Designing an antibody Fv against a bacterial DUF2283 domain-containing protein

The target is a bacterial DUF2283 domain-containing protein, or possibly one domain of it: MKITVDKETDTLYFRLDENKIVESEEVRPGVIFDYDENDAVIGVEFLNVSSRTTKEDLSNMQFESA

The starting antibody, numbered sequentially along each chain, is: VH: EVQLVQSGAEVKKPGESLKISCKGSGYTFDNYRIGWVRQMPGKGLEWMGIIITGNGQTRYSPSFQGQVTISADKSITTAYLQWSSLKASDTAMYYCARRDPGNTIGYEHWGQGTLVTVSS VL: DIVMTQTPLSSPVTLGQPASISCRSSQSLVDFFGINRLYWLQQRPGQPPRLLIYEGSKRLSGVPDRFSGSGAGTDFTLKISRVEAEDVGVYYCMQNDQFPPTFGGGTKVEIK

Folding the sequences together gives this model.
């Protein structure tokens, strides 16, 4: 899994695998799902990320597992 | 095969409007971004702005904000760069380039360029 | 804006000999995830730019292995191990760690 911040489009991007993206859908305003040929979600794009969180919070991302 | 095909060269006078196009094929247009880059005669490259083609959202370089309009029509897989009133200083080569979601690779595919000449 | 300074301005090279192009940024290009947001592009005469290298050192598929990128932070290098006639053109570095993306001024590689 790869996480990027795309400053050109103000997007937080989660790439779940490296399969080819064949379709994308904006499922809610500012949330895009990317699908592979098997209709599996392999990417999630959060647009306008600077309006959803602060630079400080974005810089301090944490991973927790149960 | 991914292709970006731009509209032909333009010769214009100052004050005229212009809309140039960039048609994408060989990929799902809505998945990607289209960026625009200016190259003035004998000069380097300048990033102008980008559009998320799936929803029309744009972002402009401060140097180009208010100077041009970037748009897209996803039904014909085409992005546009538009001036309401051209200036002689707009004389340049204009490239469109496809940029992947998340910018994990970058501007991998480029159009052939559109030469815009603005002279009286 | 991040200023990108390329040296040399012109690099005349004998066929089969190496070329080395330097790019220096006014600020570090390492993003939050530790990735160098530095790209190398080639523009052959009369052609659009072509992406060669991303993330400072990763070669795009289809780019010959004689092209290599190295460096980190503020100092990056593009090397061509054995210059061929088709390598003539202008090479640009580009950053997009900070908005807006900015390019270096270009380095012309030519055969002497």
């Amino acid at each position: 899994m790869k996480i990027t911040v795309d400053k050109e489009t103000d997007t937080l991007y989660f790439r779940l695998d490296e399969n080819k993206i064949v379709e994308s859908e904006e499922v809610r305003p500012g949330v895009i799902f990317d699908y592979d040929e098997n209709d599996a979600v392999i990417g999630v794009e959060f647009l306008n990320v600077s309006s959803r969180t602060t630079k400080e919070d974005l810089s301090n991302m944490q991973f927790e597992s149960a | 095969e991914v292709q970006l095909v731009q509209s032909g060269a333009e010769v214009k006078k100052p004050g005229e409007s212009l809309k140039i196009s960039c048609k994408g094929s060989g990929y799902t247009f809505d998945n990607y971004r289209i960026g625009w880059v200016r190259q003035m005669p004998g000069k380097g490259l300048e990033w102008m702005g980008i559009i998320i083609t799936g929803n029309g959202q744009t972002r402009y370089s401060p140097s180009f904000q208010g100077q041009v309009t970037i748009s897209a029509d996803k039904s014909i897989t085409t992005a546009y760069l538009q001036w309401s009133s051209l200036k002689a200083s707009d004389t340049a080569m204009y490239y469109c380039a496809r940029r992947d979601p998340g910018n994990t690779i970058g501007y991998e595919h480029w159009g052939q360029g559109t030469l815009v000449t603005v002279s009286s | 804006d991040i200023v990108m300074t390329q040296t040399p301005l012109s690099s005349p090279v004998t066929l089969g000999q190496p070329a080395s192009i330097s790019c220096r940024s006014s600020q570090s290009l390492v993003d939050f995830f530790g990735i160098n947001r530095l790209y190398w592009l080639q523009q052959r005469p009369g052609q659009p730019p072509r992406l060669l290298i991303y993330e400072g050192s990763k070669r795009l598929s289809g780019v010959p292995d004689r092209f290599s990128g190295s460096g980190a932070g503020t100092d990056f290098t593009l090397k061509i191990s054995r210059v061929e006639a088709e390598d003539v053109g202008v090479y640009y570095c580009m950053q997009n760690d900070q908005f807006p993306p900015t390019f270096g001024g270009g380095t012309k590689v030519e055969i002497k």

Nothing here has been measured in a laboratory: all structures and effects on binding are computed predictions.

What is the predicted effect on binding of heavy D30Q? Negligible. This change removes a negative charge from CDR-H1, but the antibody cannot be placed reliably on the target with either residue, so there are no contacts to compare. The starting design remains the parent sequence, the best so far, on which the next step builds.

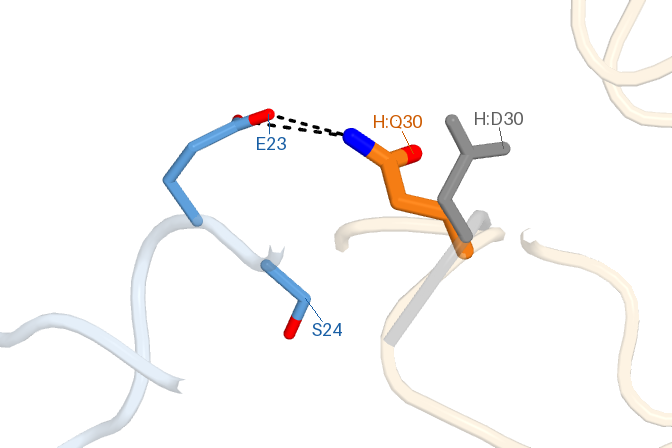
Heavy D30Q is shown with target E23 and S24, with the old side chain in gray, the new one in orange and target residues in blue. Each close-up shows one of several predicted models, with close polar atoms joined by dashes; the text goes by what most predictions agree on, which may be fewer bonds.

What is expected to happen to affinity with heavy F29K and light D97E? A large increase. The antibody now takes up a well-defined position, with light E97 in CDR-L3 forming a salt bridge to target K7, while heavy K29 in CDR-H1 has no consistent partner. Glutamate's extra reach may suit the target lysine, though neither change is tested alone. Both enter the parent sequence.

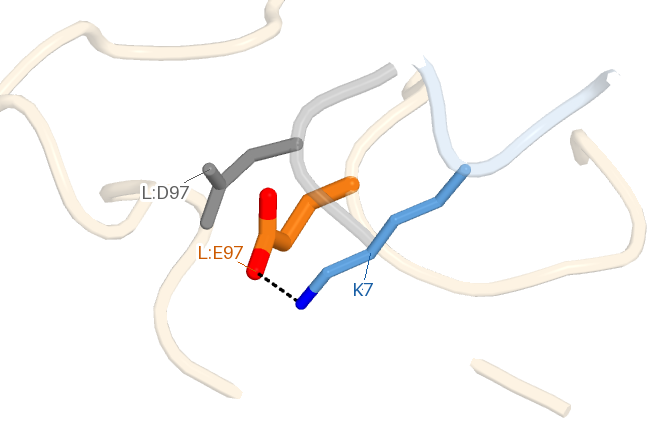
Light D97E is shown with target K7.

Are heavy G54W, Q57L and P101H predicted to help or hurt? They hurt badly. In CDR-H2, heavy W54 covers target S24, E25, E26 and I32, but heavy L57 cannot keep glutamine's hydrogen bond to target N48, and heavy N55 loses its bond to target E26. In CDR-H3, heavy H101 adds a bond to target D34. The new contacts seem not to repay the lost ones, and the changes are dropped.

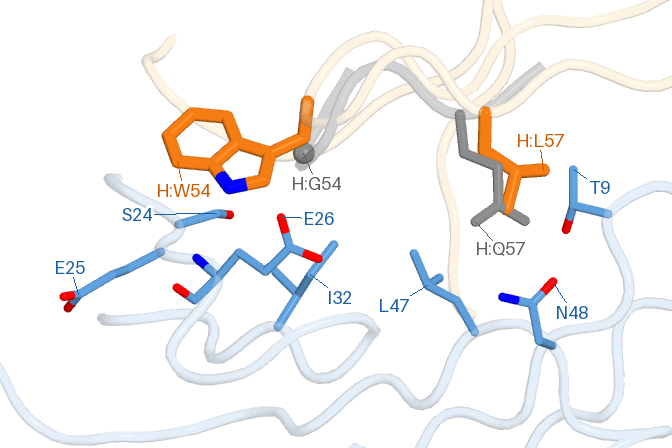
Heavy G54W and Q57L are shown with target S24 to E26, I32, L47 and N48.

Would you say heavy D30T, heavy R99S and light E97A strengthen or weaken modelled binding? They weaken it. Heavy T30 bonds to the backbone of target S24, but serine in CDR-H3 gives up arginine's salt bridges to target D6 and E8, and light A97 loses the bridge to target K7. Removing these charge pairs is the likely cost. The parent sequence stands.

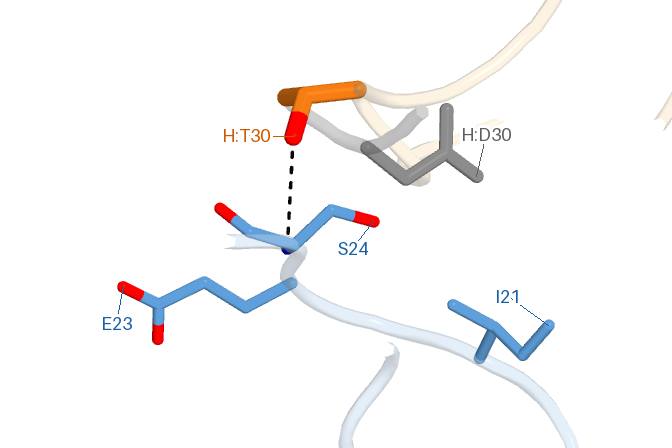
Heavy D30T is shown with target I21, E23 and S24.

Which word describes predicted binding after heavy I50Y? Similar. Isoleucine at this CDR-H2 position rests against target E8 and T9, whereas tyrosine keeps only T9. Heavy R59 also loses a bond to the backbone of target K7, perhaps offset by heavy P101 meeting target E45. The parent sequence keeps isoleucine.

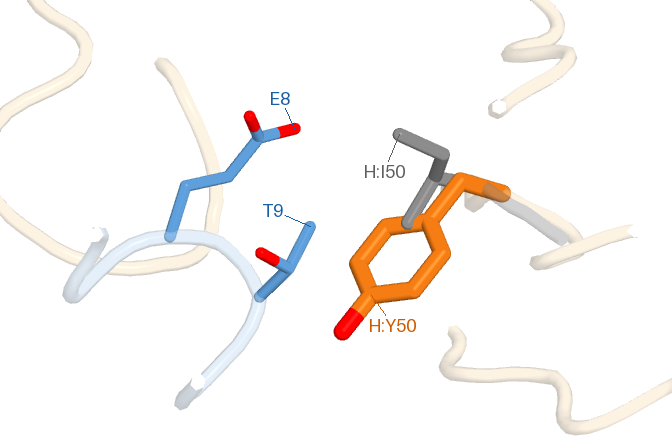
Heavy I50Y is shown with target E8 and T9.

What shift in affinity is expected from heavy I52T and N103G? A large decrease. Heavy I52 in CDR-H2 lies against target T9 and L47, and the smaller, more polar threonine reaches only L47. Heavy N103 merely grazes the target, but glycine there could loosen CDR-H3. Either change may be responsible, and neither is kept.

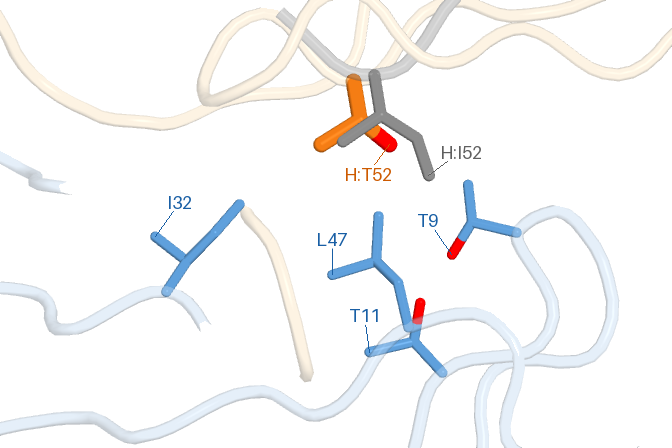
Heavy I52T is shown with target T9, T11, I32 and L47.

Does light P101T help or hurt computed binding? It helps. Proline in CDR-L3 simply leans on target E8, while threonine brings a hydroxyl and forms a hydrogen bond with it. Light N96 loses its own bond to that glutamate, so threonine may be the better-placed donor. It joins the parent sequence.

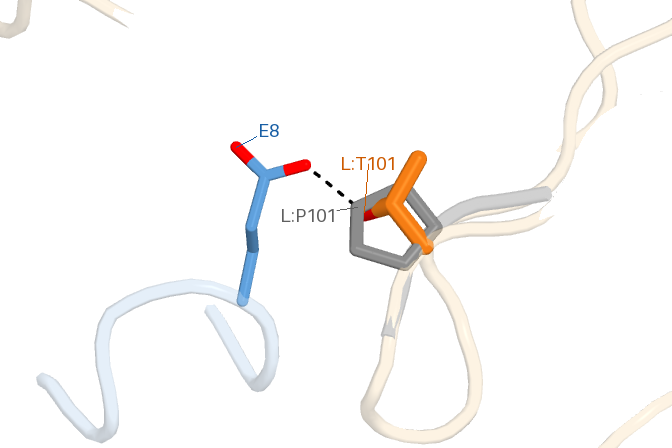
Light P101T is shown with target E8.

Can you say whether heavy D30T, now on its own, is predicted to hurt or help? It does neither. Aspartate and threonine both hydrogen-bond to the backbone of target S24, which suggests that the charge matters little here. The parent sequence retains aspartate.

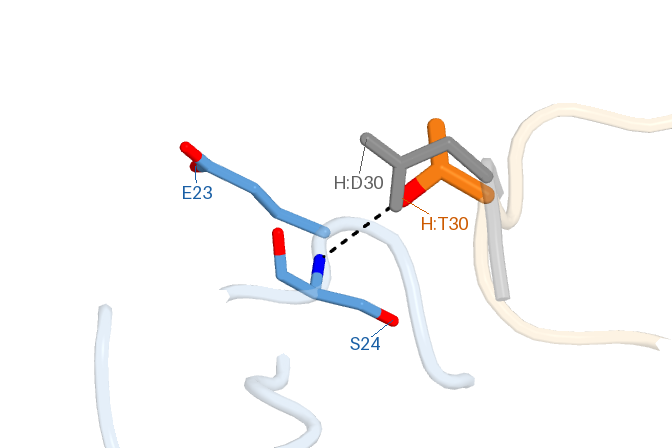
Heavy D30T is shown with target E23 and S24.

What is the modelled consequence of heavy R33K, heavy G54L and light F32I? Improvement. In CDR-H1, lysine preserves arginine's links to target T11 and E45, and adds a salt bridge to target D6 and a hydrogen bond to T9. Heavy L54 settles against target S24, E25 and I32, where glycine offers almost nothing. In CDR-L1, light I32 keeps target L58 but gives up phenylalanine's contacts with V5, K7 and S59. The heavy-chain gains plausibly outweigh that loss, though this step cannot divide the credit. All three changes are carried forward.

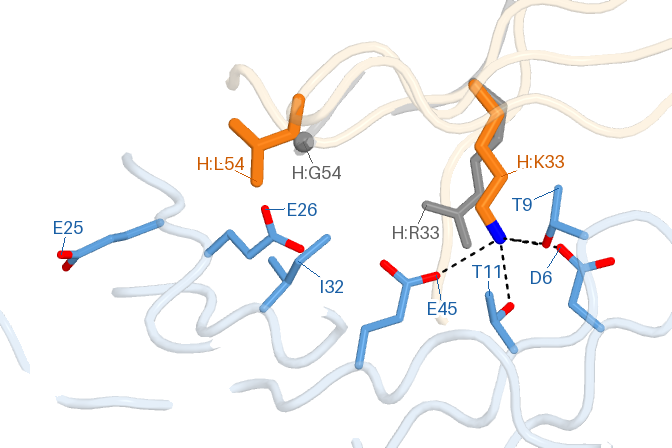
Heavy R33K and G54L are shown with target D6, T9, T11, E25, I32 and E45.

How is affinity expected to move with heavy R59L and Y107N? Sharply down. Heavy R59 in CDR-H2 hydrogen-bonds to the backbone of target K7 and E8, which a leucine side chain cannot do. In CDR-H3, heavy Y107 both touches and bonds to target E8, and the shorter asparagine makes no lasting contact. Heavy R99 also loses its bridge to E8, so the hold on this target loop probably loosens from several sides. The changes are discarded.

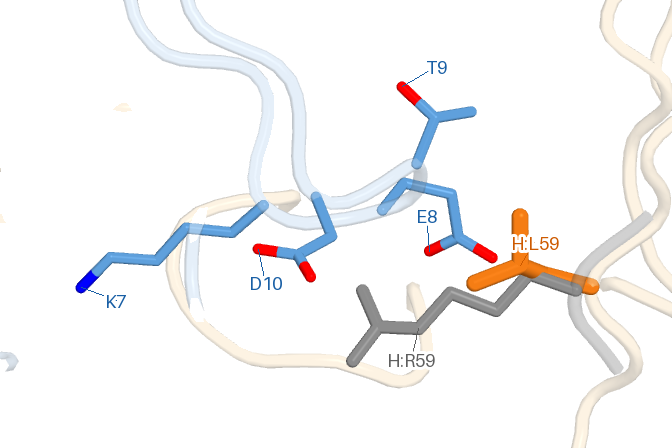
Heavy R59L is shown with target K7, E8, T9 and D10.

Do heavy N31K and light T101H help or hurt predicted binding? They hurt severely. In the parent sequence, heavy N31 in CDR-H1 hydrogen-bonds to target D34 and E45, and light T101 to target E8. The variant has no reliable placement, so its contacts cannot be read. Larger side chains may not fit where these small polar ones sit, and neither change is adopted.

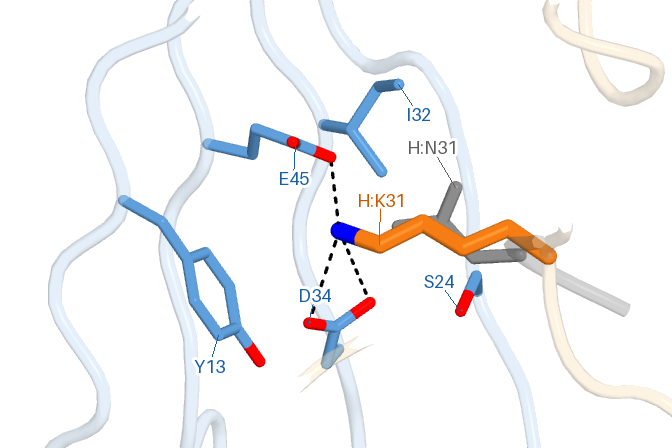
Heavy N31K is shown with target Y13, S24, I32, D34 and E45.

Would you call heavy R99S alone harmful or helpful to computed binding? Harmful. Arginine pairs with target D6 and E8, while the short, neutral serine holds neither. With the change isolated, the result supports a need for positive charge beside these two acids. Arginine stays.

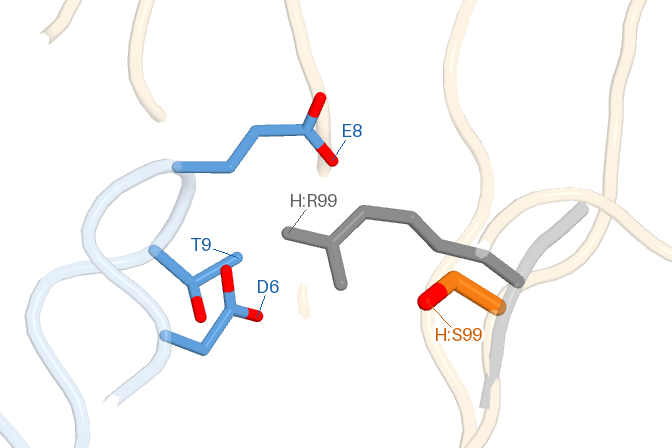
Heavy R99S is shown with target D6, E8 and T9.

What word sums up the predicted effect of heavy N31L, heavy I50H and light F33W? Decline, and a steep one. Heavy L31 forfeits the bonds to target D34 and E45. In CDR-L1, light F33 lies across target I3, T4, V5 and M61, but the bulkier tryptophan meets only M61. Heavy H50 gains a hydrogen bond to target E8, apparently too little to compensate. The parent sequence is unchanged.

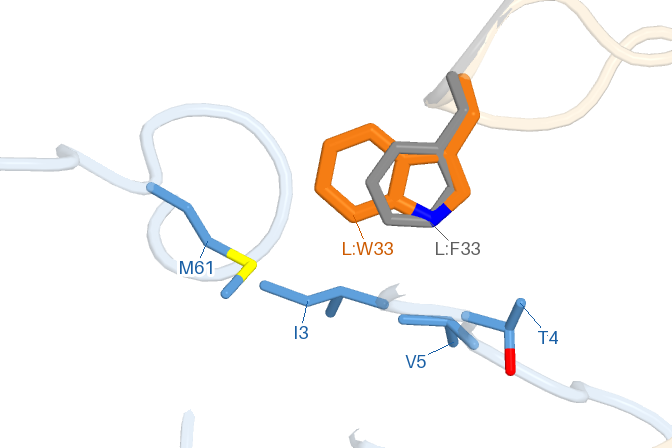
Light F33W is shown with target I3, T4, V5 and M61.

What difference in affinity is expected from light F33L? None to speak of. Leucine retains only target I3 among phenylalanine's partners, so the contacts do not explain the even result. It does caution against blaming the previous step on lost packing at this position alone. Phenylalanine remains.

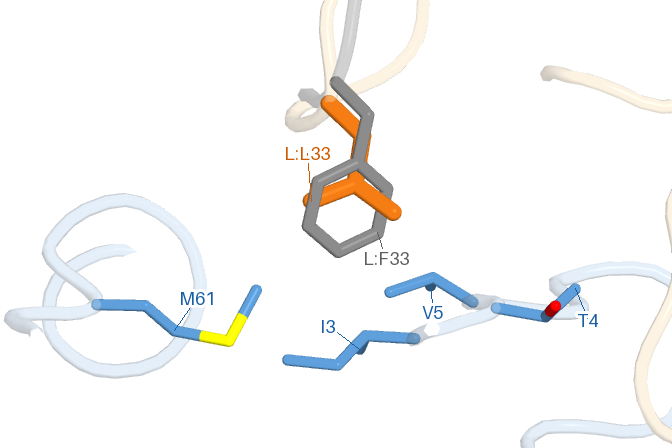
Light F33L is shown with target I3, T4, V5 and M61.

Do heavy T28Y, D30I and N31S help or hurt modelled binding? Neither. Heavy Y28 loses threonine's contact with target K20, and heavy I30 trades hydrogen bonds to target S24 for nonpolar contact with I21 and V22. Heavy S31 lets go of target D34, but keeps I32 and E45 and bonds to S24 through its own backbone. CDR-H1 seems to find a comparable arrangement, and the parent sequence stands.

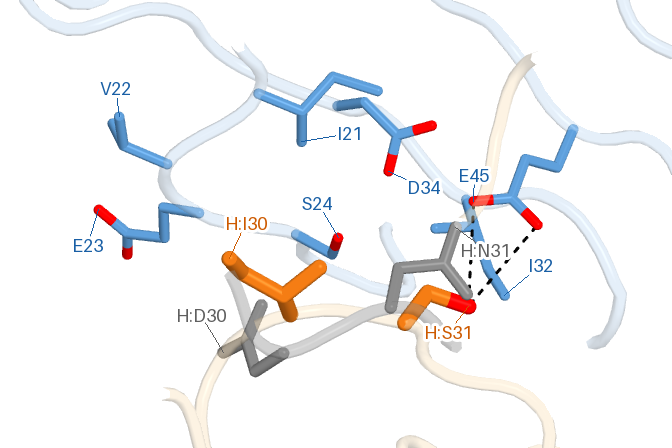
Heavy N31S and D30I are shown with target I21 to S24, I32, D34 and E45.

Would you say light I32L and T101D aid or impair predicted binding? They impair it. Light L32 adds target V5 and S59 to the contact with L58. Light D101, however, replaces a hydrogen bond to target E8 with a negative charge close to that glutamate. Repulsion is the likelier cause, and both changes are left behind.

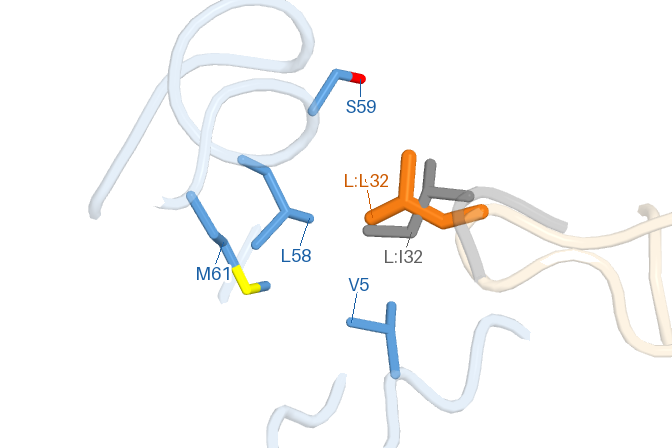
Light I32L is shown with target V5, L58, S59 and M61.

What is computed binding like after heavy P101A, heavy Y107N and light F33Y? Weaker. Heavy A101 keeps target Y13 but loses E45, light Y33 keeps all of phenylalanine's partners except target T4, and heavy N107 again fails to engage target E8. Both steps containing heavy Y107N fare poorly, which casts suspicion on it, though it is never tested alone. None of these changes is kept.

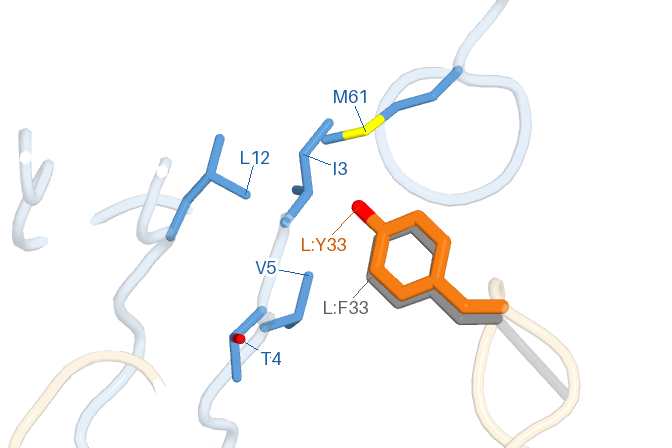
Light F33Y is shown with target I3, T4, V5 and M61.

What is the expected effect on affinity of heavy K33Y? Hardly any. Tyrosine still touches target T9 and hydrogen-bonds to E45, but lacks lysine's salt bridges to target D6 and E45. New contacts elsewhere, including a bond from the heavy G102 backbone to target T4, may make up the difference. Lysine stays in the parent sequence.

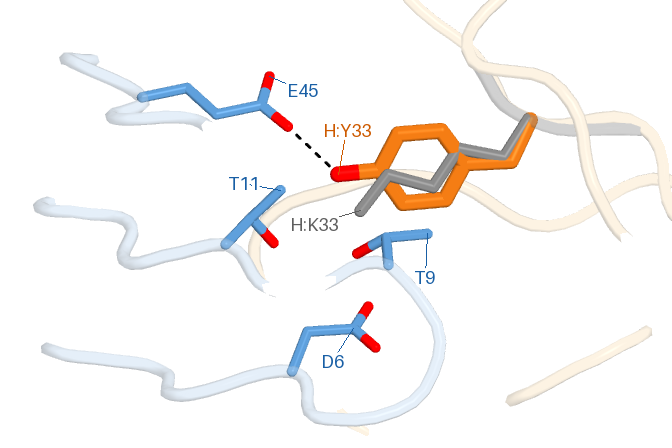
Heavy K33Y is shown with target D6, T9, T11 and E45.

The best design overall carries heavy F29K, R33K and G54L with light F32I, D97E and P101T, and is predicted to bind far better than the start. Its sequence is: VH: EVQLVQSGAEVKKPGESLKISCKGSGYTKDNYKIGWVRQMPGKGLEWMGIIITLNGQTRYSPSFQGQVTISADKSITTAYLQWSSLKASDTAMYYCARRDPGNTIGYEHWGQGTLVTVSS VL: DIVMTQTPLSSPVTLGQPASISCRSSQSLVDIFGINRLYWLQQRPGQPPRLLIYEGSKRLSGVPDRFSGSGAGTDFTLKISRVEAEDVGVYYCMQNEQFPTTFGGGTKVEIK

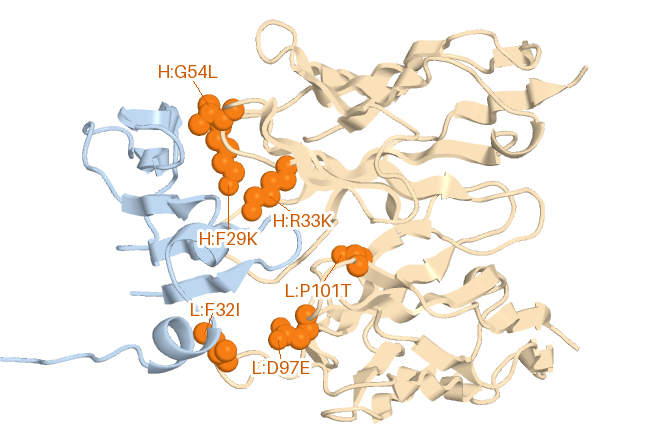
The final complex is shown with the target in pale blue, the antibody in pale orange and side chains that differ from the start as orange spheres.

The predictions favor a binder that surrounds target D6 to T9 with complementary charges and hydrogen-bond donors. Arginine at heavy 99 pairs with target D6 and E8, and threonine at light 101 bonds to E8, each supported by a single change. Evidence from combined changes also favors glutamate at light 97 for target K7, arginine at heavy 59 for the loop's backbone, and tyrosine at heavy 107 for target E8.

Around that center, the predictions favor a small polar residue at heavy 31 and lysine or tyrosine at heavy 33, both positions facing target E45. The best design also places aliphatic side chains at heavy 52 and 54, against target L47 and I32 respectively, and amides at heavy 55 and 57, bonded to target E26 and N48. Heavy 30 accepts several side chains, heavy 50 accepts tyrosine, and light 33 accepts leucine. The predictions argue against stripping partners from target E8 or placing an acid beside it and, less certainly, against larger side chains at heavy 31 or tryptophan at heavy 54 or light 33.